The starting design was a 117-residue nanobody set against two helical stretches and the adjoining loops of its target, 2-amino-4-hydroxy-6-hydroxymethyldihydropteridine pyrophosphokinase from a Deltaproteobacteria bacterium.

Starting design: QVQLVESGGGLVQAGDSLRLSCAASGRTDGISTMGWFRQAPGKERERVASIFVRGGLTDYADSVKGRFTISRDNAKRTLYLQMNTLKPEDTAVYYCAAHEFPLLDYWGQGTQVTVSS

Target: MVHEVVIGLGSNIRPETHLELAVKELESRFSVSRRSSWSRTEPVGITDQPDFFNGAVLLKTNLEQNALKRMLREIEDQMGRDRSLPKSGPRVIDLDILIWNREVVDEDYYERDFLRKGVAEILPDFEAN

Predicted starting complex, target first:
Amino acid sequence: MVHEVVIGLGSNIRPETHLELAVKELESRFSVSRRSSWSRTEPVGITDQPDFFNGAVLLKTNLEQNALKRMLREIEDQMGRDRSLPKSGPRVIDLDILIWNREVVDEDYYERDFLRKGVAEILPDFEAN
Amino acid sequence: QVQLVESGGGLVQAGDSLRLSCAASGRTDGISTMGWFRQAPGKERERVASIFVRGGLTDYADSVKGRFTISRDNAKRTLYLQMNTLKPEDTAVYYCAAHEFPLLDYWGQGTQVTVSS
């Protein structure tokens, strides 16, 4: 079964470089059909850090959701993400599954305008359930 | 450097099967993903199938899911594409590809597959 998936991307450490690298890593593994523009946003939680750049990509995969999550974690690790830091702190890269087969699976989608903006650019007809 | 050499292409009838091979040589220990791509005349190159070297998971384009199987023989450093129930729309040059983090991609020269009705 082939799944339609929206991946959210975020970075506040050299974000232009790291976001483009992350897109290239996703493209090397999957058929990425669309990508959003990047948006600058203020950090959430720990505010004493640089602003984030965020966006989204649309891809298809036959991987199950948990297998895809593990692969996204591997990409994050390859890119040098330091998991000893607080989850709300500075990050080289965040890769999260936002939407799975037209269903929202990350509750931050409802909380964050920048996530909804990125999704709207690549799925303009999407309505959250 | 990594070299990739495809073989196994040819002319077949619709409904036939064909197996493509890709021999990898050189320093292959940094390769994280291998795959098959294809390009028909006048069309953009498209991903057909991927295999992730660590863990051996596979991924397929919608157009080939259930008909094509990607596999890898690690000892022979050879990537395979078993293509069953071939259709005229599968006609293309098929390319073997490999990816090494962060930005290194390696491509074979391609092998022609032609499926006549």

Residues are numbered sequentially along each chain, not by an antibody scheme. The nanobody's CDR3 lay against target Leu21, Lys24, Glu25, Ser28, Gln78 and Met79. CDR2 covered target Arg29, Phe30, Thr61 to Leu63 and Met71, CDR1 touched Arg29, and several framework residues also reached the target. All structures and effects on binding here are a prediction model's presumably sensible guesses, and none was measured.

Trial 1 combined T58S and D59N in CDR2, and computed binding went down sharply. Binder Thr58 had hydrogen-bonded through its backbone to target Asn62, while binder Asp59 had rested on target Phe30 and Thr61 and hydrogen-bonded to Thr61 and the Asn62 backbone. The variant could not be placed reliably, and this trial alone could not separate the two mutations.

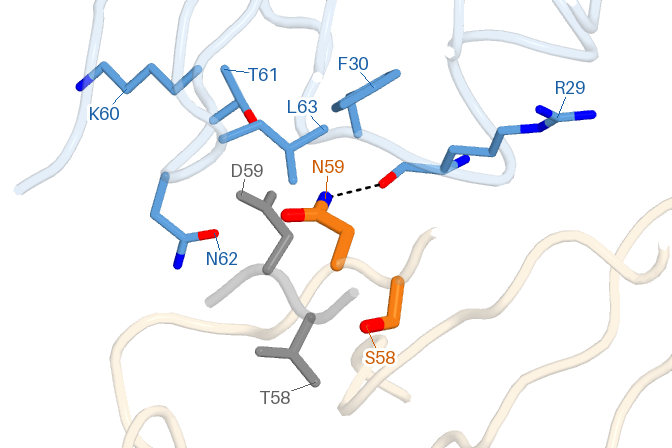
T58S and D59N near target Phe30, Thr61 and Asn62, with old side chains gray, new ones orange and target residues blue. Throughout, dashed lines are the polar contacts of just the one model drawn; some don't hold up in repeat predictions, and the text doesn't count them.

Trial 2, H99R in CDR3, was strongly disfavored by the calculation. The histidine had lain against target Glu25 and Ser28 and hydrogen-bonded to Glu25. Arginine could in principle pair with that glutamate, but no dependable complex emerged, perhaps because the longer side chain did not fit.

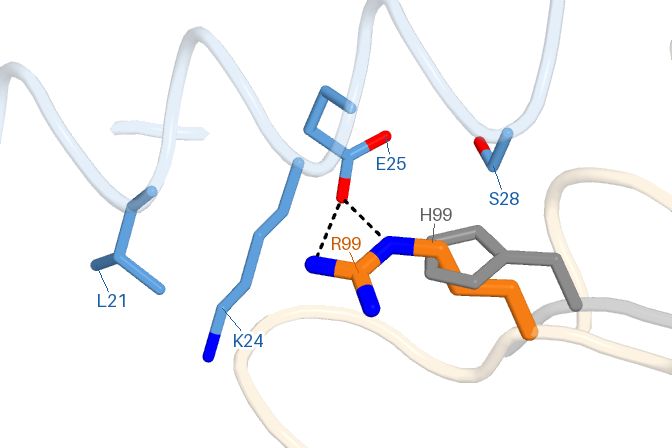
H99R beside target Glu25 and Ser28.

In trial 3, S32Y in CDR1 made the nanobody far less likely to bind, by the model. The serine had only grazed target Arg29, so there was little contact to lose. The variant's placement was uncertain, and a poor fit for the bulky ring is only an inference.

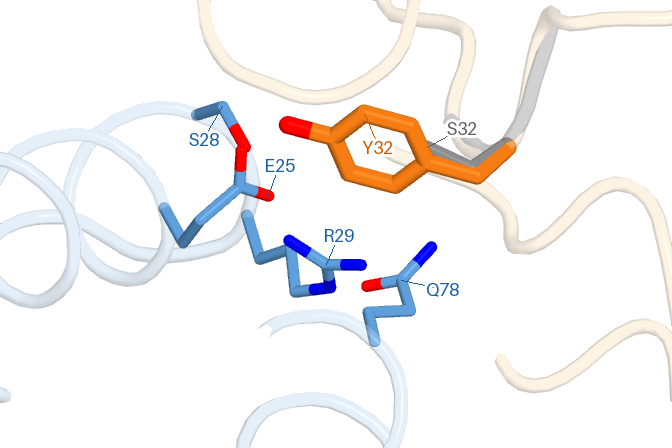
S32Y laid onto the earlier design's pose, near target Glu25, Arg29 and Gln78.

Trial 4 introduced F52E in CDR2, which was predicted to diminish binding greatly. The phenylalanine had sat against target Arg29, Phe30, Leu63 and Met71. No convincing pose was found with glutamate, whose charge would probably be costly to bury on this largely hydrophobic patch.

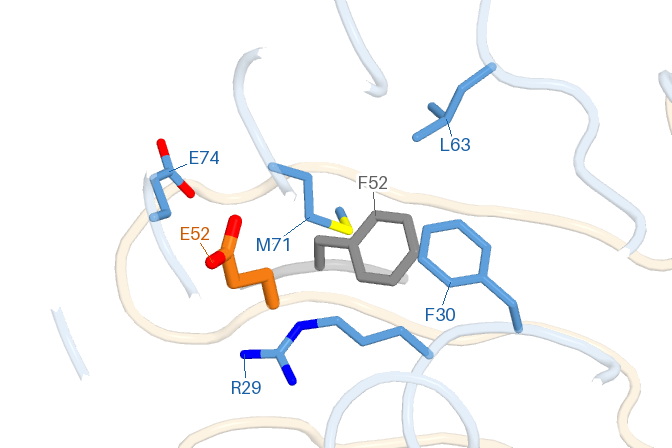
F52E among target Arg29, Phe30, Leu63 and Met71.

Trial 5, L57N in CDR2, was expected to reduce affinity severely. The leucine had made a nonpolar contact with target Leu63, and with asparagine the model could not settle on a complex. A polar amide was presumably a poor partner for that hydrocarbon side chain.

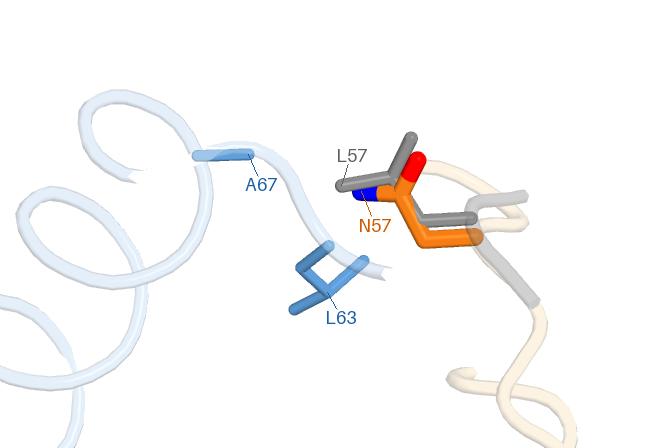
L57N next to target Leu63 and Ala67.

Trial 6 tested F52I, and computed binding fell steeply. No trustworthy pose replaced the one in which the ring met target Arg29, Phe30, Leu63 and Met71. Since isoleucine is also nonpolar, the patch seemed to need the breadth or flatness of an aromatic ring as well.

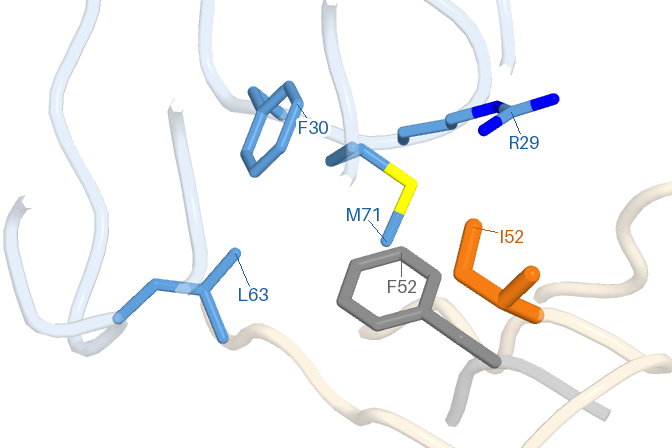
F52I among target Arg29, Phe30, Leu63 and Met71.

In trial 7, P102L in CDR3 left computed binding about the same. Proline had touched only target Leu21, whereas leucine also reached Glu25 and Met79 and hydrogen-bonded to Glu25 through its backbone. Binder Leu103 lost its contact with target Leu21, which may have offset these gains. The starting sequence remained the working design.

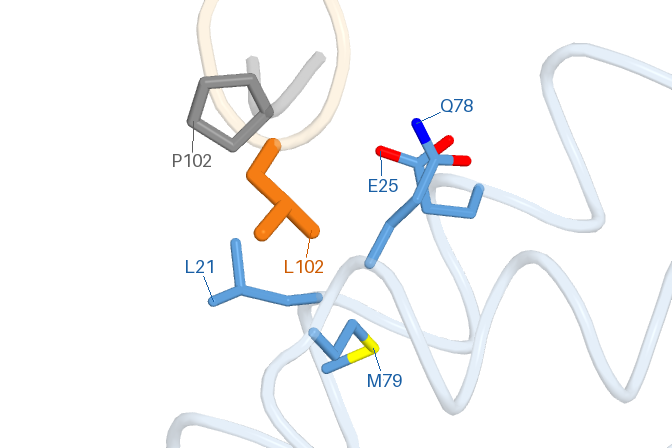
P102L with target Leu21, Glu25 and Met79.

Trial 8 made T58S alone, which was favored by the calculation and entered the working design. Serine kept threonine's backbone hydrogen bond to target Asn62, so the contacts did not explain the gain. The result suggested that the loss in trial 1 came from D59N, alone or in combination.

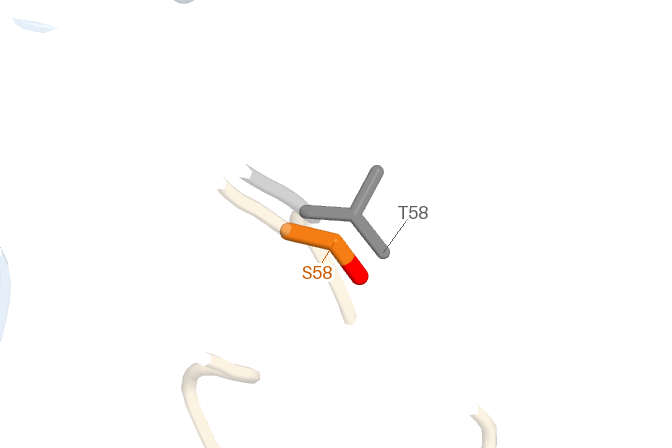
T58S, with no target residue near enough to be drawn.

Trial 9, S32D, was predicted to boost binding and was carried forward. Where serine had merely brushed target Glu25 and Arg29, aspartate formed a salt bridge with Arg29, a plausible source of the gain. Binder Arg54 also gained a salt bridge to target Glu74, and binder Leu103 a backbone hydrogen bond to target Glu25. In exchange, binder Thr33 and Ser50 loosened from target Arg29, and binder Ser58 lost its bond to target Asn62.

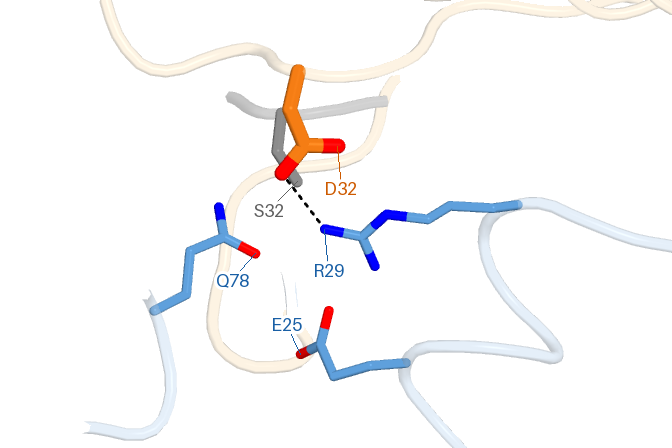
S32D near target Glu25, Arg29 and Gln78.

With F101T in CDR3, trial 10 was less likely to bind than the working design, by the model. The ring had spanned target Leu21, Glu25, Gln78 and Met79. Threonine hydrogen-bonded to target Glu25 and Arg29 but no longer reached Leu21 or Met79, and binder Arg47 and His99 lost their hydrogen bonds to the target. The new polar contacts apparently could not repay those losses.

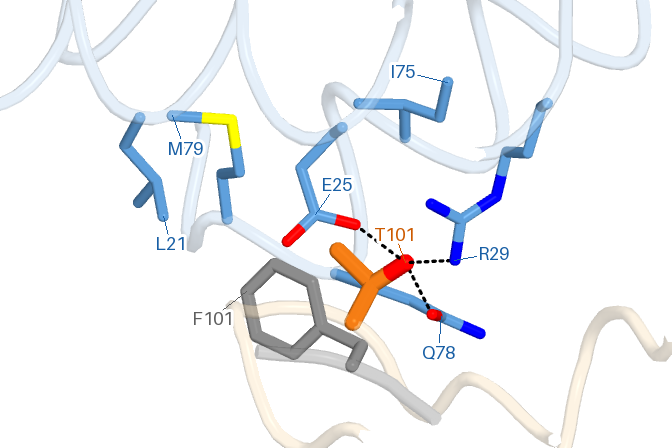
F101T among target Leu21, Glu25, Arg29, Gln78 and Met79.

Trial 11, L103K in CDR3, was expected to reduce affinity. Leucine had lain along target Leu21, Lys24 and Glu25, with its backbone bonded to Glu25, and lysine kept only the Leu21 contact. Repulsion from target Lys24 may have moved the loop and broken that bond. Binder Asp32 also came close to the like charge of target Glu25.

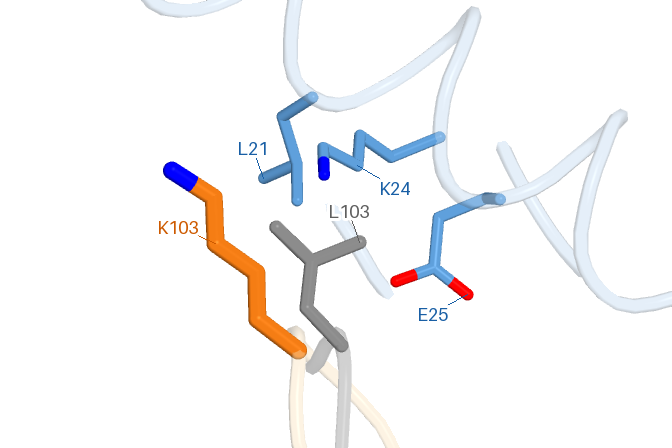
L103K beside target Leu21, Lys24 and Glu25.

Trial 12 paired T33S with L57K, and computed binding went down. Binder position 33 stayed at the fringe of target Ser28 and Arg29, the lysine leaned on target Leu63 as leucine had, and binder Asp32 gained a hydrogen bond to target Gln78. These contacts did not account for the drop. A nonpolar preference at binder position 57 would agree with trial 5, but neither mutation was tested alone.

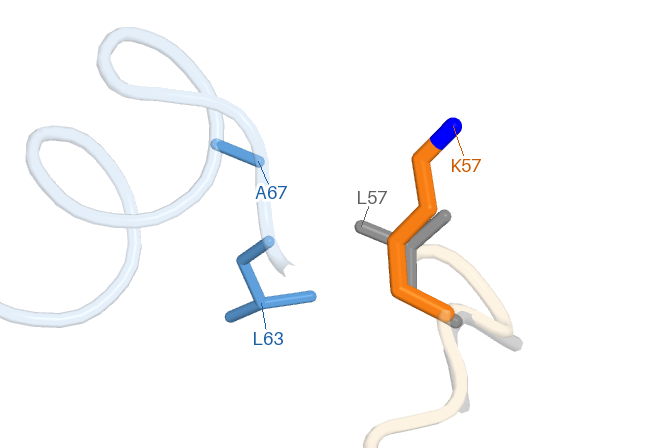
L57K next to target Leu63 and Ala67.

Trial 13 brought S50W and G55D into CDR2, a pair that was expected to enhance affinity and joined the working design. Serine had hardly reached target Arg29, whereas tryptophan hydrogen-bonded to its backbone and rested on target Ser31. Glycine had made no lasting contact, whereas aspartate formed a salt bridge with target Arg70 and touched Met71, though near the like charge of Glu74. Binder Asp59 and His99 added packing against target Asn62 and Arg29, respectively. The broader interface probably helped, but the credit could not be divided.

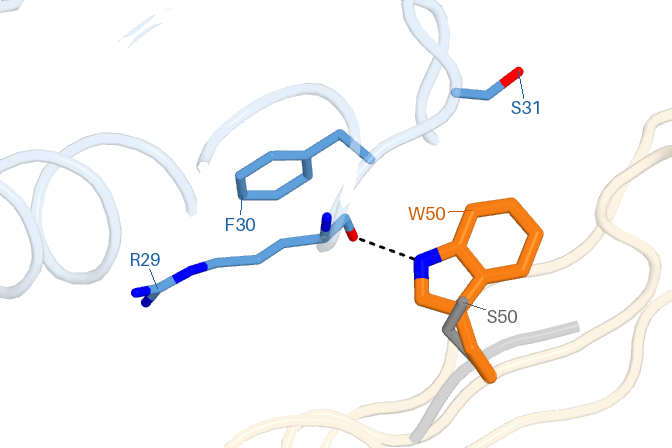
S50W alongside target Arg29, Phe30 and Ser31.

In trial 14, L103G made little difference to predicted binding and was not kept. Glycine gave up the side-chain contacts with target Leu21, Lys24 and Glu25 but retained the backbone hydrogen bond to Glu25, while binder His99 and Asp105 gained hydrogen bonds to target Ser28. Set beside L103K, this suggested that the backbone bond mattered more than the leucine side chain, or that the new bonds compensated.

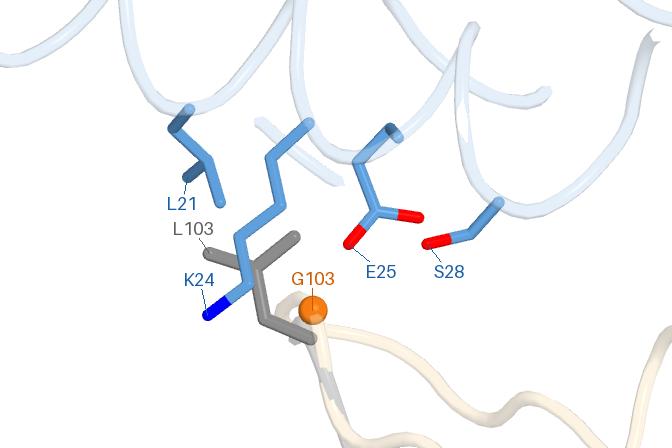
L103G with target Leu21, Lys24, Glu25 and Ser28.

Trial 15, D32Y, was heavily disfavored by the calculation. The salt bridge to target Arg29 disappeared, and tyrosine lay against target Glu74 instead. Binder Trp50 came away from target Ser31, and binder Phe52 from target Arg29 and Phe30. Since tyrosine had also fared badly in place of serine, its bulk probably did harm beyond the loss of charge.

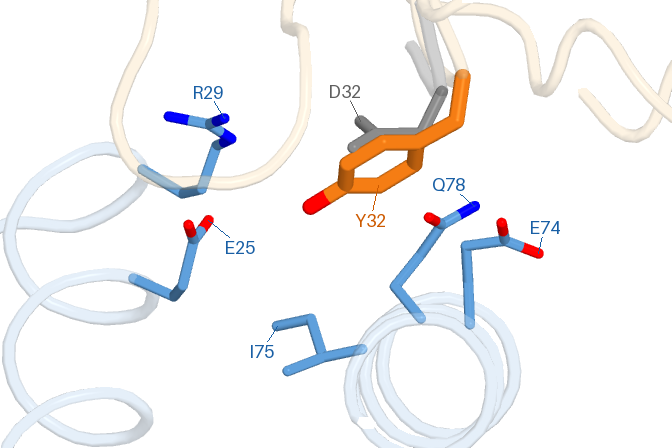
D32Y near target Glu25, Arg29 and Glu74, with the old binder laid onto the new pose.

Trial 16 tested T33W in CDR1, which was predicted to diminish binding greatly. Threonine had only skimmed target Arg29, while tryptophan pressed on target Ser28 and hydrogen-bonded to its backbone. However, binder Trp50, Asp55 and Asp59 lost their packing against target Ser31, Met71 and Thr61, respectively, as though the large ring had pried CDR2 away.

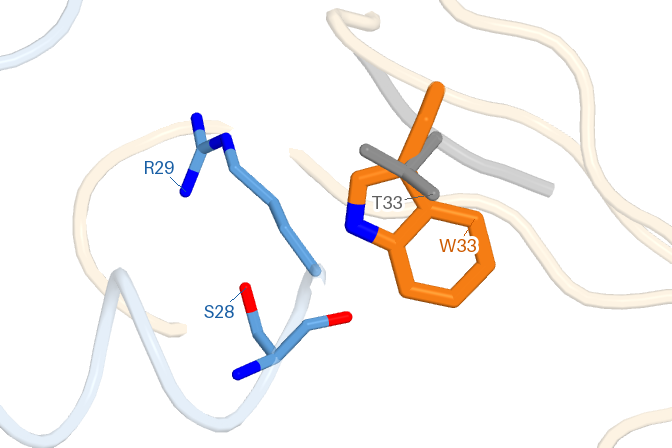
T33W beside target Ser28 and Arg29.

The best design overall was that of trial 13, carrying S32D, S50W, G55D and T58S. By the model, it was far more likely to bind than the starting design, and its interface was predicted with confidence.

Final design: QVQLVESGGGLVQAGDSLRLSCAASGRTDGIDTMGWFRQAPGKERERVAWIFVRDGLSDYADSVKGRFTISRDNAKRTLYLQMNTLKPEDTAVYYCAAHEFPLLDYWGQGTQVTVSS

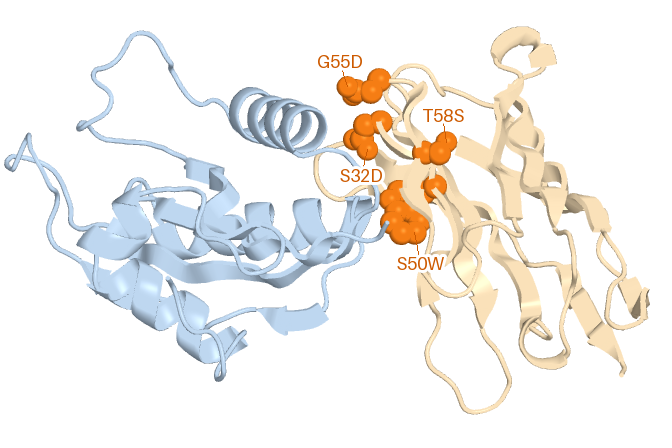
The final complex, with the target pale blue, the binder pale orange and the side chains that differ from the start as orange spheres.

Against this target, the predictions favored aromatic rings on two largely nonpolar patches: binder Phe52 on target Phe30, Leu63 and Met71, supported by the nonpolar binder Leu57, and binder Phe101 on target Leu21 and Met79. Around these they favored matched polar partners, with binder Asp32 at target Arg29, binder His99 at target Glu25, and probably binder Asp59 at target Thr61 and Asn62. In the binder's CDR2 they also preferred Ser58 and, as a pair, Trp50 and Asp55, which reached the target's Arg29 backbone and Arg70.

The binder tolerated leucine at position 102 and glycine at 103. The calculations argued against bulky aromatics at binder positions 32 and 33, giving up the ring at 52 or 101, a polar residue at 57, arginine at 99 and lysine at 103.